The target was a cupin domain-containing protein from Enterobacteriaceae, modelled with this sequence: MKTSTHLFTRKSTECPDLATTFLDGSSRNAVILHSSAIGIGTYNPGWRWSLHAGTMTGKPSERHVGYIISGEMMVRDSDGNENLVHAGEAFEVAENHDAWVVGDTPCVALDFIHLLR

The starting design was a minibinder of 74 residues: MSELLRMKVALYKFLKELEKKVSGDAKKEVEEGIEYVERLMVGDKSSAKTYSSEIFKIILKRMMKKFKKLAASQ

Folding the sequences together gives this model.
């Protein structure tokens, strides 16, 4: 007997379930599907997670799965190792990382959240 | 205790009480809600970005609103 009716779900990030403006004016829109949520962010030059995002909650960063659409992002893991992520690359980083936009190019990136459904 | 955890516990308690008062399709919906909250309580939040905490708060708020409406219609 079928117990689920979630065969197909569609949403637009232009009508997000959550819209965030970071302290530097960067932005992120997220949509809540069934088993996943997807965010798309536009991160301005000079954006830094520890300065503009983490301070909004006071909590450390959590494990993150992302994909860079355009620009690039530096990611520093909890051991202090820095990795530059380029457009076209997916990445995953454990909790307690920092991240920032390098140079004068905005970074546009997706992120993916498992909802445990 | 974090706000997210308090919201999970509050919803769980509400649903467990509501489960005793409903039948049929309403009970099935309540049982599915309980199972989901149990998964959230077991789940490891370390795999999510800071924004995922806000996403789960939205989900829990929507569930509480839904089930309060369901309770009122009984």
């Amino acid at each position: 007997m079928k117990t689920s009716t979630h065969l197909f779900t569609r949403k637009s990030t232009e009508c997000p379930d959550l819209a965030t403006t970071f302290l530097d004016g960067s932005s992120r829109n997220a949509v809540i599907l069934h088993s996943s949520a997807i965010g798309i962010g536009t991160y301005n030059p000079g954006w830094r997670w520890s300065l503009h995002a983490g301070t909004m909650t006071g909590k450390p960063s959590e494990r993150h799965v992302g994909y860079i659409i355009s620009g690039e992002m530096m990611v520093r893991d909890s051991d202090g190792n820095e990795n530059l992520v380029h457009a076209g690359e997916a990445f995953e980083v454990a909790e307690n990382h920092d991240a920032w936009v390098v140079g004068d190019t905005p970074c546009v990136a997706l992120d993916f959240i498992h909802l445990l459904r | 205790m974090s706000e997210l955890l308090r919201m999970k516990v509050a919803l769980y308690k509400f649903l467990k009480e509501l489960e005793k008062k409903v039948s049929g399709d309403a009970k099935k919906e309540v049982e599915e809600g309980i199972e989901y909250v149990e998964r959230l309580m077991v789940g490891d939040k370390s795999s999510a970005k800071t924004y995922s905490s806000e996403i789960f708060k939205i989900i829990l708020k929507r569930m509480m609103k839904k089930f309060k409406k369901l309770a009122a219609s009984q």

The site combined strand residues of the target, notably Leu18 and Ile32, with its terminal loop of Leu115, Leu116 and Arg117. Helix 3 of the binder laid Ile55, Phe56, Ile58 and Ile59 across the nonpolar part of this surface and made polar contacts with the target's Asp17 and Glu62, while helix 2 met the terminal loop. All structures and outcomes described here were computed, and none was confirmed by experiment. Each substitution was made in the binder, on the best design so far.

The first variant carried Thr50Tyr, at a loop threonine that only grazed the target's Thr57, Lys59, Pro60 and Glu62. With tyrosine in place, predicted affinity was about the same, and the starting design was retained. The ring merely brushed the target's Glu62, so its extra bulk apparently added no useful packing.

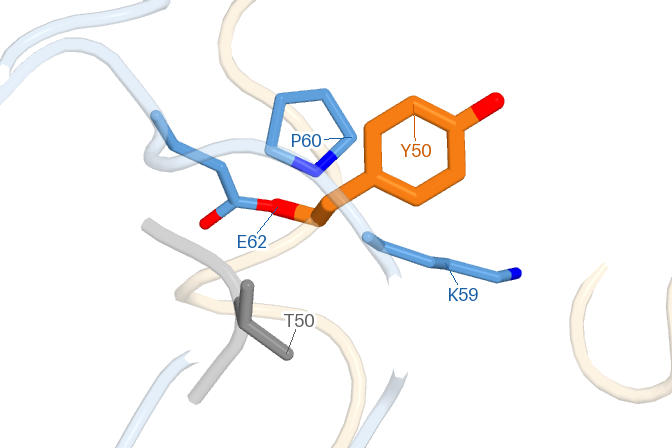
Thr50Tyr, with the old binder laid onto the new pose, showing the old side chain in gray, the new one in orange, and target Lys59, Pro60 and Glu62 in blue. Only one of the repeated predictions is pictured each time, with dashes for its possible hydrogen bonds; the text goes by what most predictions agree on, which may be fewer bonds.

Thr50His replaced the same lightly engaged threonine with a smaller, more polar ring than tyrosine's. Against the starting design, it left computed affinity near baseline and was not kept. The histidine made no lasting contact with the target, suggesting that position 50 contributed little in this pose.

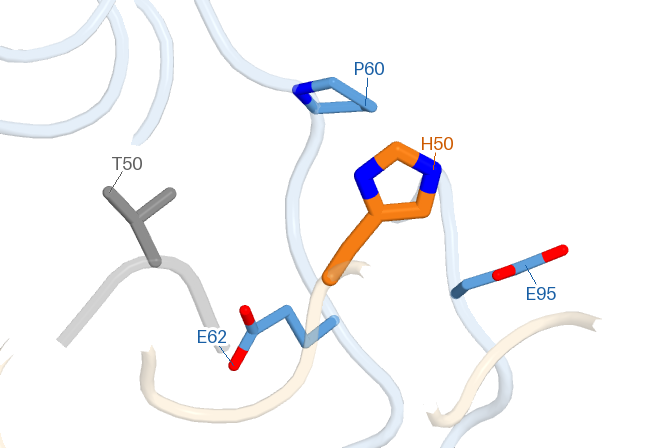
Thr50His near target Pro60, Glu62 and Glu95, with the old binder laid onto the new pose.

Ser52Leu changed a helix 3 serine that hydrogen-bonded to the target's Glu62. The substitution was predicted to weaken the complex greatly and was discarded. The variant could not be placed reliably on the target. Leucine has no hydroxyl to offer a carboxylate and needs more room than serine, and either difference could have been responsible.

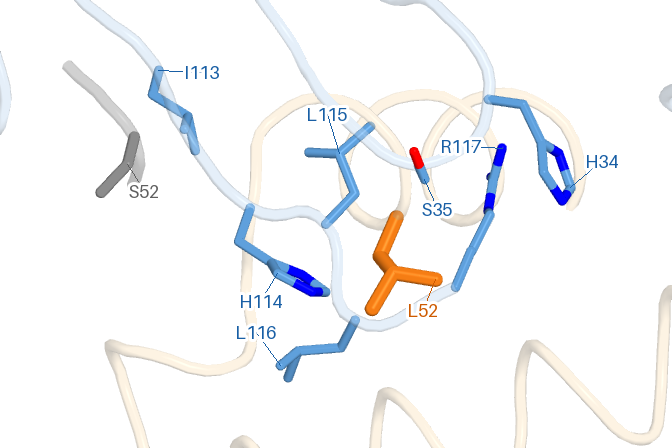
Ser52Leu laid onto the earlier design's pose, with target His34, Ser35 and Ile113 through Arg117.

Phe56Leu altered the helix 3 residue that rested against the target's Leu115. This variant was modelled as a far weaker binder than the starting design, so phenylalanine stayed. No dependable pose emerged. Hydrophobic character alone seemed insufficient, perhaps because leucine lacks the reach and broad face of the ring.

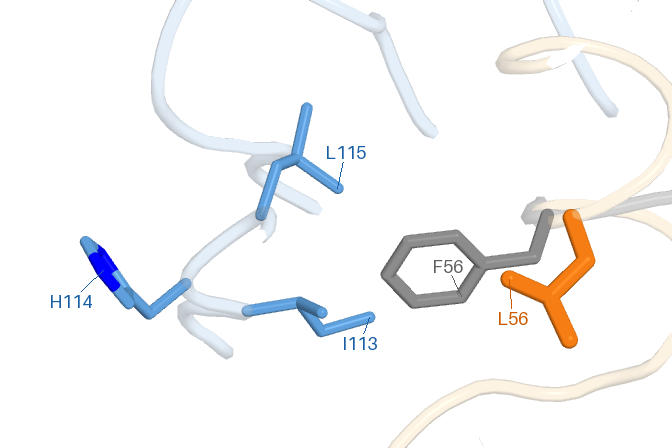
Phe56Leu beside target Ile113, His114 and Leu115.

Ser52Phe exchanged the serine bonded to the target's Glu62 for an aromatic residue. Once it was in the sequence, predicted affinity was much lower, and the variant was set aside. Its placement on the target was again uncertain. Two differently shaped nonpolar groups had fared alike, consistent with a need for a small hydrogen-bonding side chain.

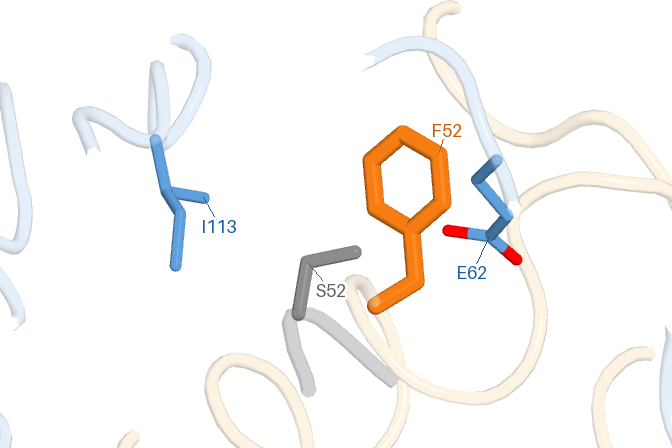
Ser52Phe laid onto the earlier design's pose, with target Glu62 and Ile113.

Arg39Tyr replaced a helix 2 arginine that hydrogen-bonded to the backbone of the target's Leu116. Relative to the starting design, it lowered computed affinity and was dropped. Tyrosine lay against that leucine without forming the bond, and the packing probably did not repay the lost polar contact.

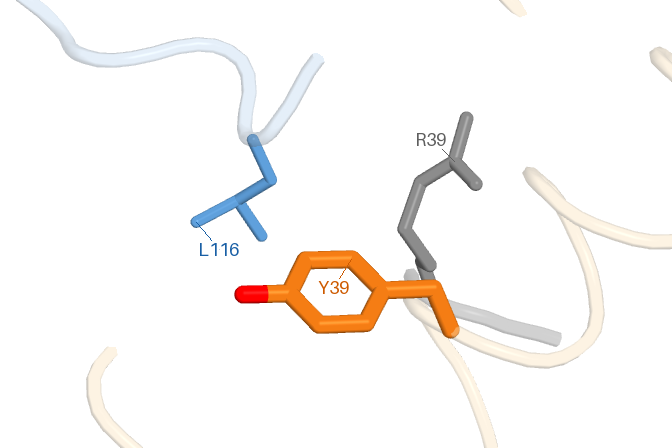
Arg39Tyr beside target Leu116.

Ser47Asp put a negative charge on a binder loop residue that had no persistent contact with the target. The change was predicted to strengthen the complex, and this variant became the best design so far. Aspartate made no persistent contact either, so the contacts did not explain the gain. An effect on loop conformation or longer-range electrostatics was possible.

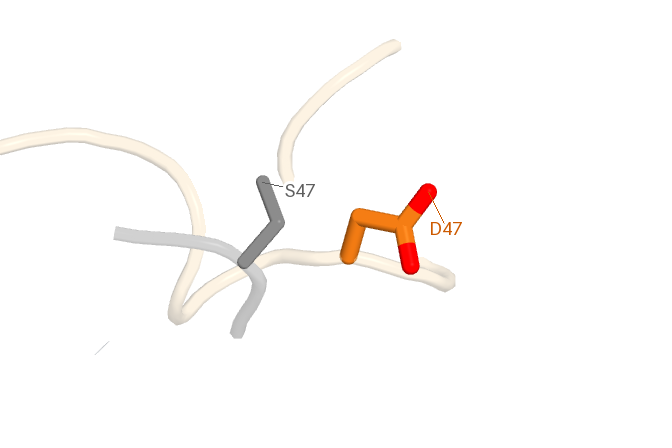
Ser47Asp, with the old binder laid onto the new pose and no target residue close enough to draw.

With Ser47Asp carried forward, Arg62Gly removed a helix 3 side chain that lay against the target's Asp17 and formed a salt bridge with it, close to the like charge of the target's Lys11. The variant was modelled as a far weaker binder than the best design so far and was not kept. It had no reliable pose. Loss of the salt bridge was a likely cause, although glycine may also have loosened the helix.

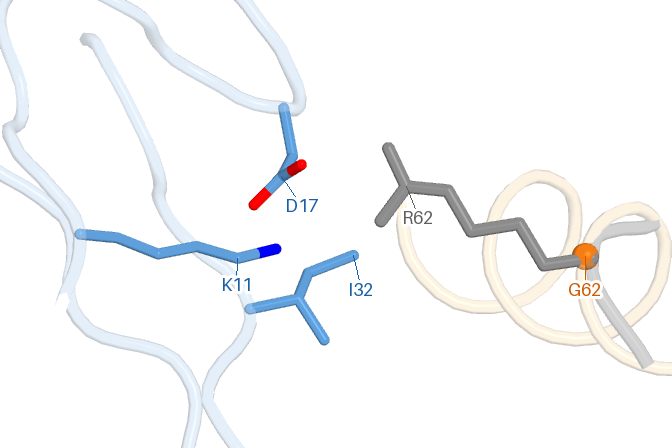
Arg62Gly laid onto the earlier design's pose, with target Lys11, Asp17 and Ile32.

Tyr51Phe took the hydroxyl from a helix 3 tyrosine that, in the current design, touched the target's Leu116. With phenylalanine there, predicted affinity fell sharply, and tyrosine was retained. The ring now sat against the target's Phe22 and Trp49. The hydroxyl may have helped determine where the ring settled, but it had shown no hydrogen bond to the target, and the contacts left the size of the loss unexplained.

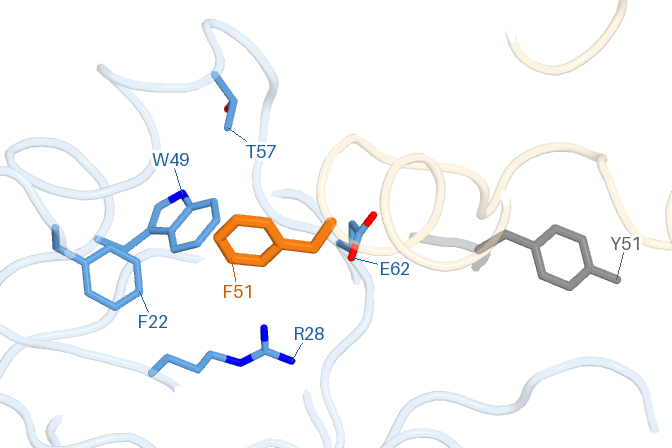
Tyr51Phe among target Phe22, Arg28, Trp49, Thr57 and Glu62, with the old binder laid onto the new pose.

Phe56Gly deleted the ring that covered the target's Leu115. Compared with the best design so far, it greatly reduced computed affinity and was rejected. Position 56 lost contact and the binder shifted: its Tyr36 and Arg39 gave up hydrogen bonds to the backbone of the target's Leu115 and Leu116, while its Ser53 bonded to target Glu62 and its Met63 met target Met1. The ring therefore appeared to help hold the whole binder in register.

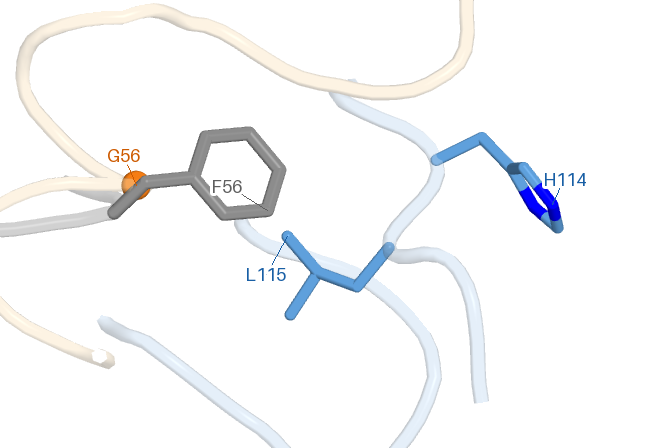
Phe56Gly beside target His114 and Leu115.

Phe56Tyr added a hydroxyl to the same ring over the target's Leu115. It was predicted to weaken the complex and was not adopted. Tyrosine preserved the packing and bonded to the backbone of target Leu116, but the hydrogen bonds from the binder's Tyr36 and Arg39 each slipped one residue along the target backbone, to Leu116 and Arg117. The new bond may have been worth less than the arrangement it disturbed.

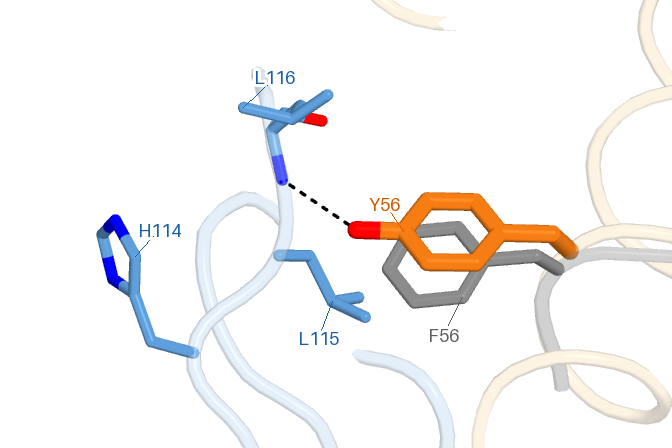
Phe56Tyr beside target His114, Leu115 and Leu116.

Arg39Tyr was then made in the design carrying Asp47, where the arginine both touched the target's Leu116 and bonded to its backbone. This variant was a weaker predicted binder than the best design so far, and arginine stayed. Tyrosine again offered only packing, and the binder's Tyr36 lost its own packing against that leucine. The agreement between the two backgrounds supported a role for arginine's hydrogen bond.

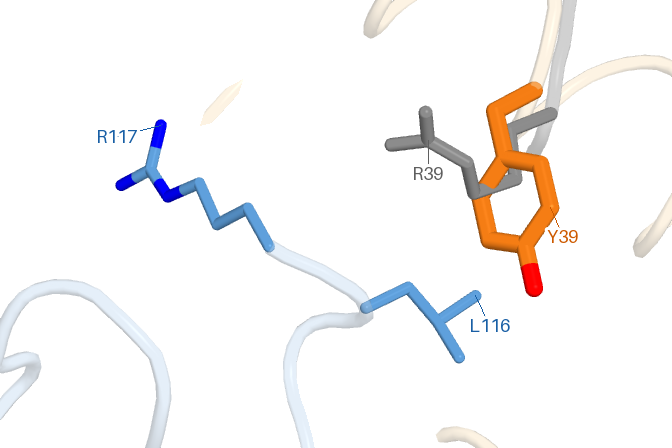
Arg39Tyr beside target Leu116 and Arg117.

Gly43Asp gave an acidic side chain to a binder loop glycine with no regular target contact. Once it was present, predicted affinity was much higher, and Gly43Asp + Ser47Asp became the best design so far. Asp43 itself found no steady partner, but the interface changed elsewhere. The binder's Tyr36 left target Leu115 and Arg117 to lie against target His34 and bond to its backbone. The binder's Arg39 lost its bond to target Leu116, and its Lys8 came near the like charge of target Arg117. Replacing a flexible glycine may have favored a different loop shape, making the benefit indirect.

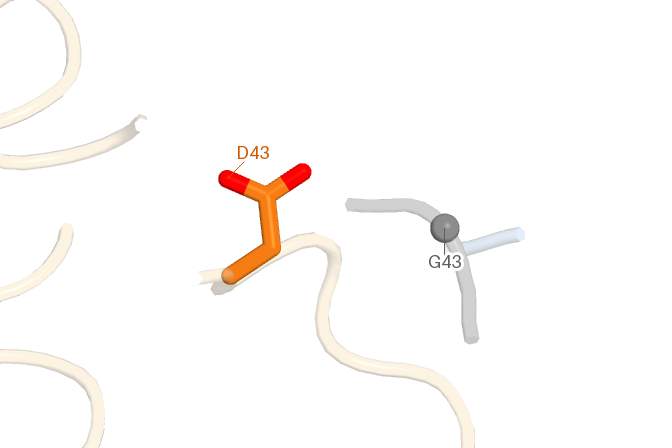
Gly43Asp, with the old binder laid onto the new pose and no target residue within drawing range.

Glu54Gln neutralized a helix 3 glutamate in glancing contact with the target's Leu18. Against the new baseline, computed affinity was essentially unchanged, and glutamate remained. Glutamine settled against that leucine, the binder's Tyr51 gained a hydrogen bond to target Trp49, and its Ser53 lost one to target Lys59. These changes may have offset one another.

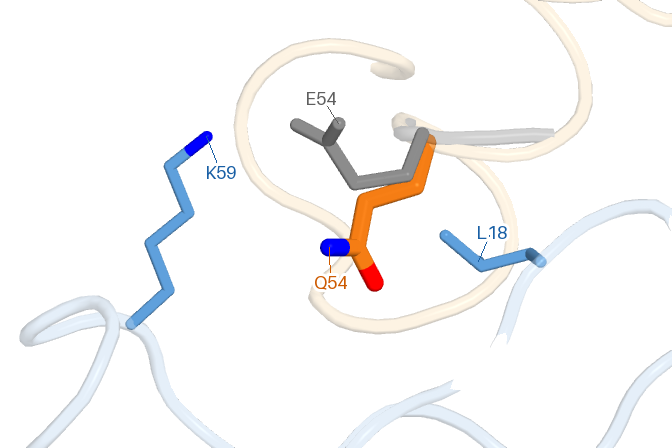
Glu54Gln with target Leu18 and Lys59.

Arg62His replaced the arginine paired with the target's Asp17, near its Lys11. The substitution was predicted to weaken the complex severely and was discarded. Histidine held no steady contact, and the binder's Asp47, Lys49 and Thr50 lost interactions with target Lys59, Glu62 and Trp49, respectively. Histidine is shorter than arginine and mostly neutral, so this result and the glycine variant both pointed to a need for a long, positively charged side chain.

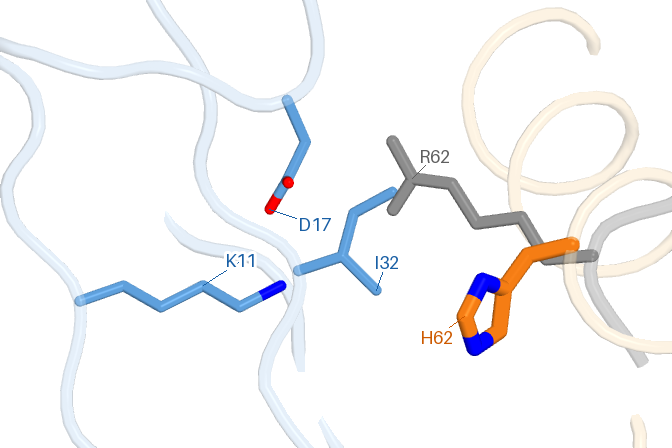
Arg62His with target Lys11, Asp17 and Ile32.

Ser53Gly removed a helix 3 side chain that hydrogen-bonded to the target's Lys59. The variant was modelled as a stronger binder than the best design so far and took its place. Glycine had no stable target contact, but the binder's Asp47 traded a backbone hydrogen bond to that lysine for packing and a salt bridge, and its Met41 reached target His114. Packing of the binder's Lys49 against target Glu62, and of its Thr50 against target Trp49, was lost. Removing the serine plausibly freed the lysine for a charged partner.

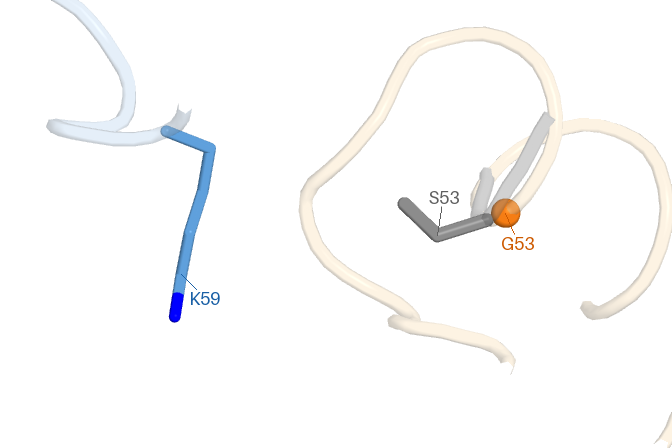
Ser53Gly beside target Lys59.

Glu54Arg reversed the charge of the glutamate, which by now rested against the target's Leu18. With arginine in the sequence, predicted affinity stayed about level, and the change was not kept. Arginine maintained the packing and bonded to target Thr20, but approached the like charge of target Arg28. Elsewhere, the binder's Tyr36 returned from target His34 to Leu115 and Arg117, and its Arg39 exchanged a backbone-to-backbone bond with target Arg117 for a bond to the backbone of target Leu116. Together with the glutamine variant, this suggested little preference for charge at position 54.

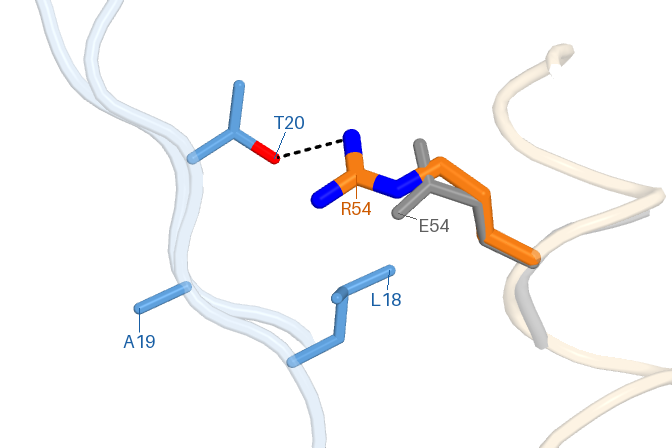
Glu54Arg with target Leu18, Ala19 and Thr20.

The best design overall was Gly43Asp + Ser47Asp + Ser53Gly, which had a confidently modelled interface and was predicted to bind far better than the start: MSELLRMKVALYKFLKELEKKVSGDAKKEVEEGIEYVERLMVDDKSDAKTYSGEIFKIILKRMMKKFKKLAASQ

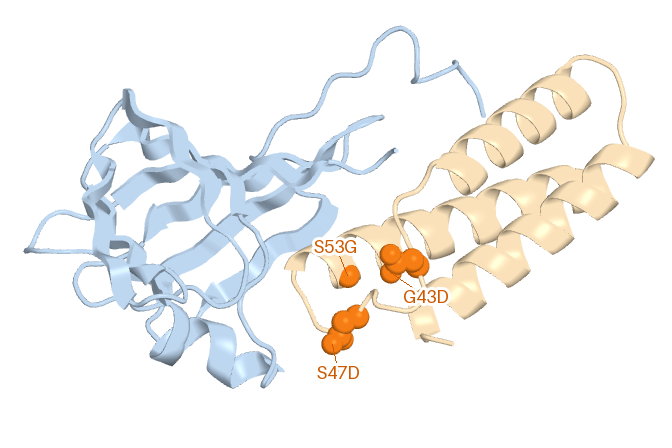
The whole final complex, with the target in pale blue, the binder in pale orange and the side chains that differ from the start as orange spheres.

Taken together, the predictions favored a binder with a nonpolar helix face, formed by Ile55, Phe56, Ile58 and Ile59, over the target's Leu18, Ile32 and Leu115. The isoleucines were never varied, but at position 56 phenylalanine was preferred to leucine, glycine and tyrosine. Polar anchors flanked this face: a small hydroxyl side chain at binder position 52 for target Glu62, and arginine at position 62 for target Asp17. Binder position 51 favored tyrosine, which in the final complex hydrogen-bonded to target Asp111 and lay against target Leu18, Arg28, Ala30 and Ile113. Along the target's terminal loop, binder position 39 favored arginine over tyrosine, with the binder's Tyr36 and Met41 supplying further contacts that were not tested by substitution.

The predicted gains came from outside the nonpolar face: aspartate at binder positions 43 and 47, and glycine at 53, with which Asp47 paired with the target's Lys59. Binder positions 50 and 54 tolerated the substitutions tried without benefiting. The changes to avoid, according to the predictions, were bulky nonpolar groups at 52, a missing or hydroxylated ring at 56, loss of the hydroxyl at 51, tyrosine at 39, and a short or uncharged residue at 62.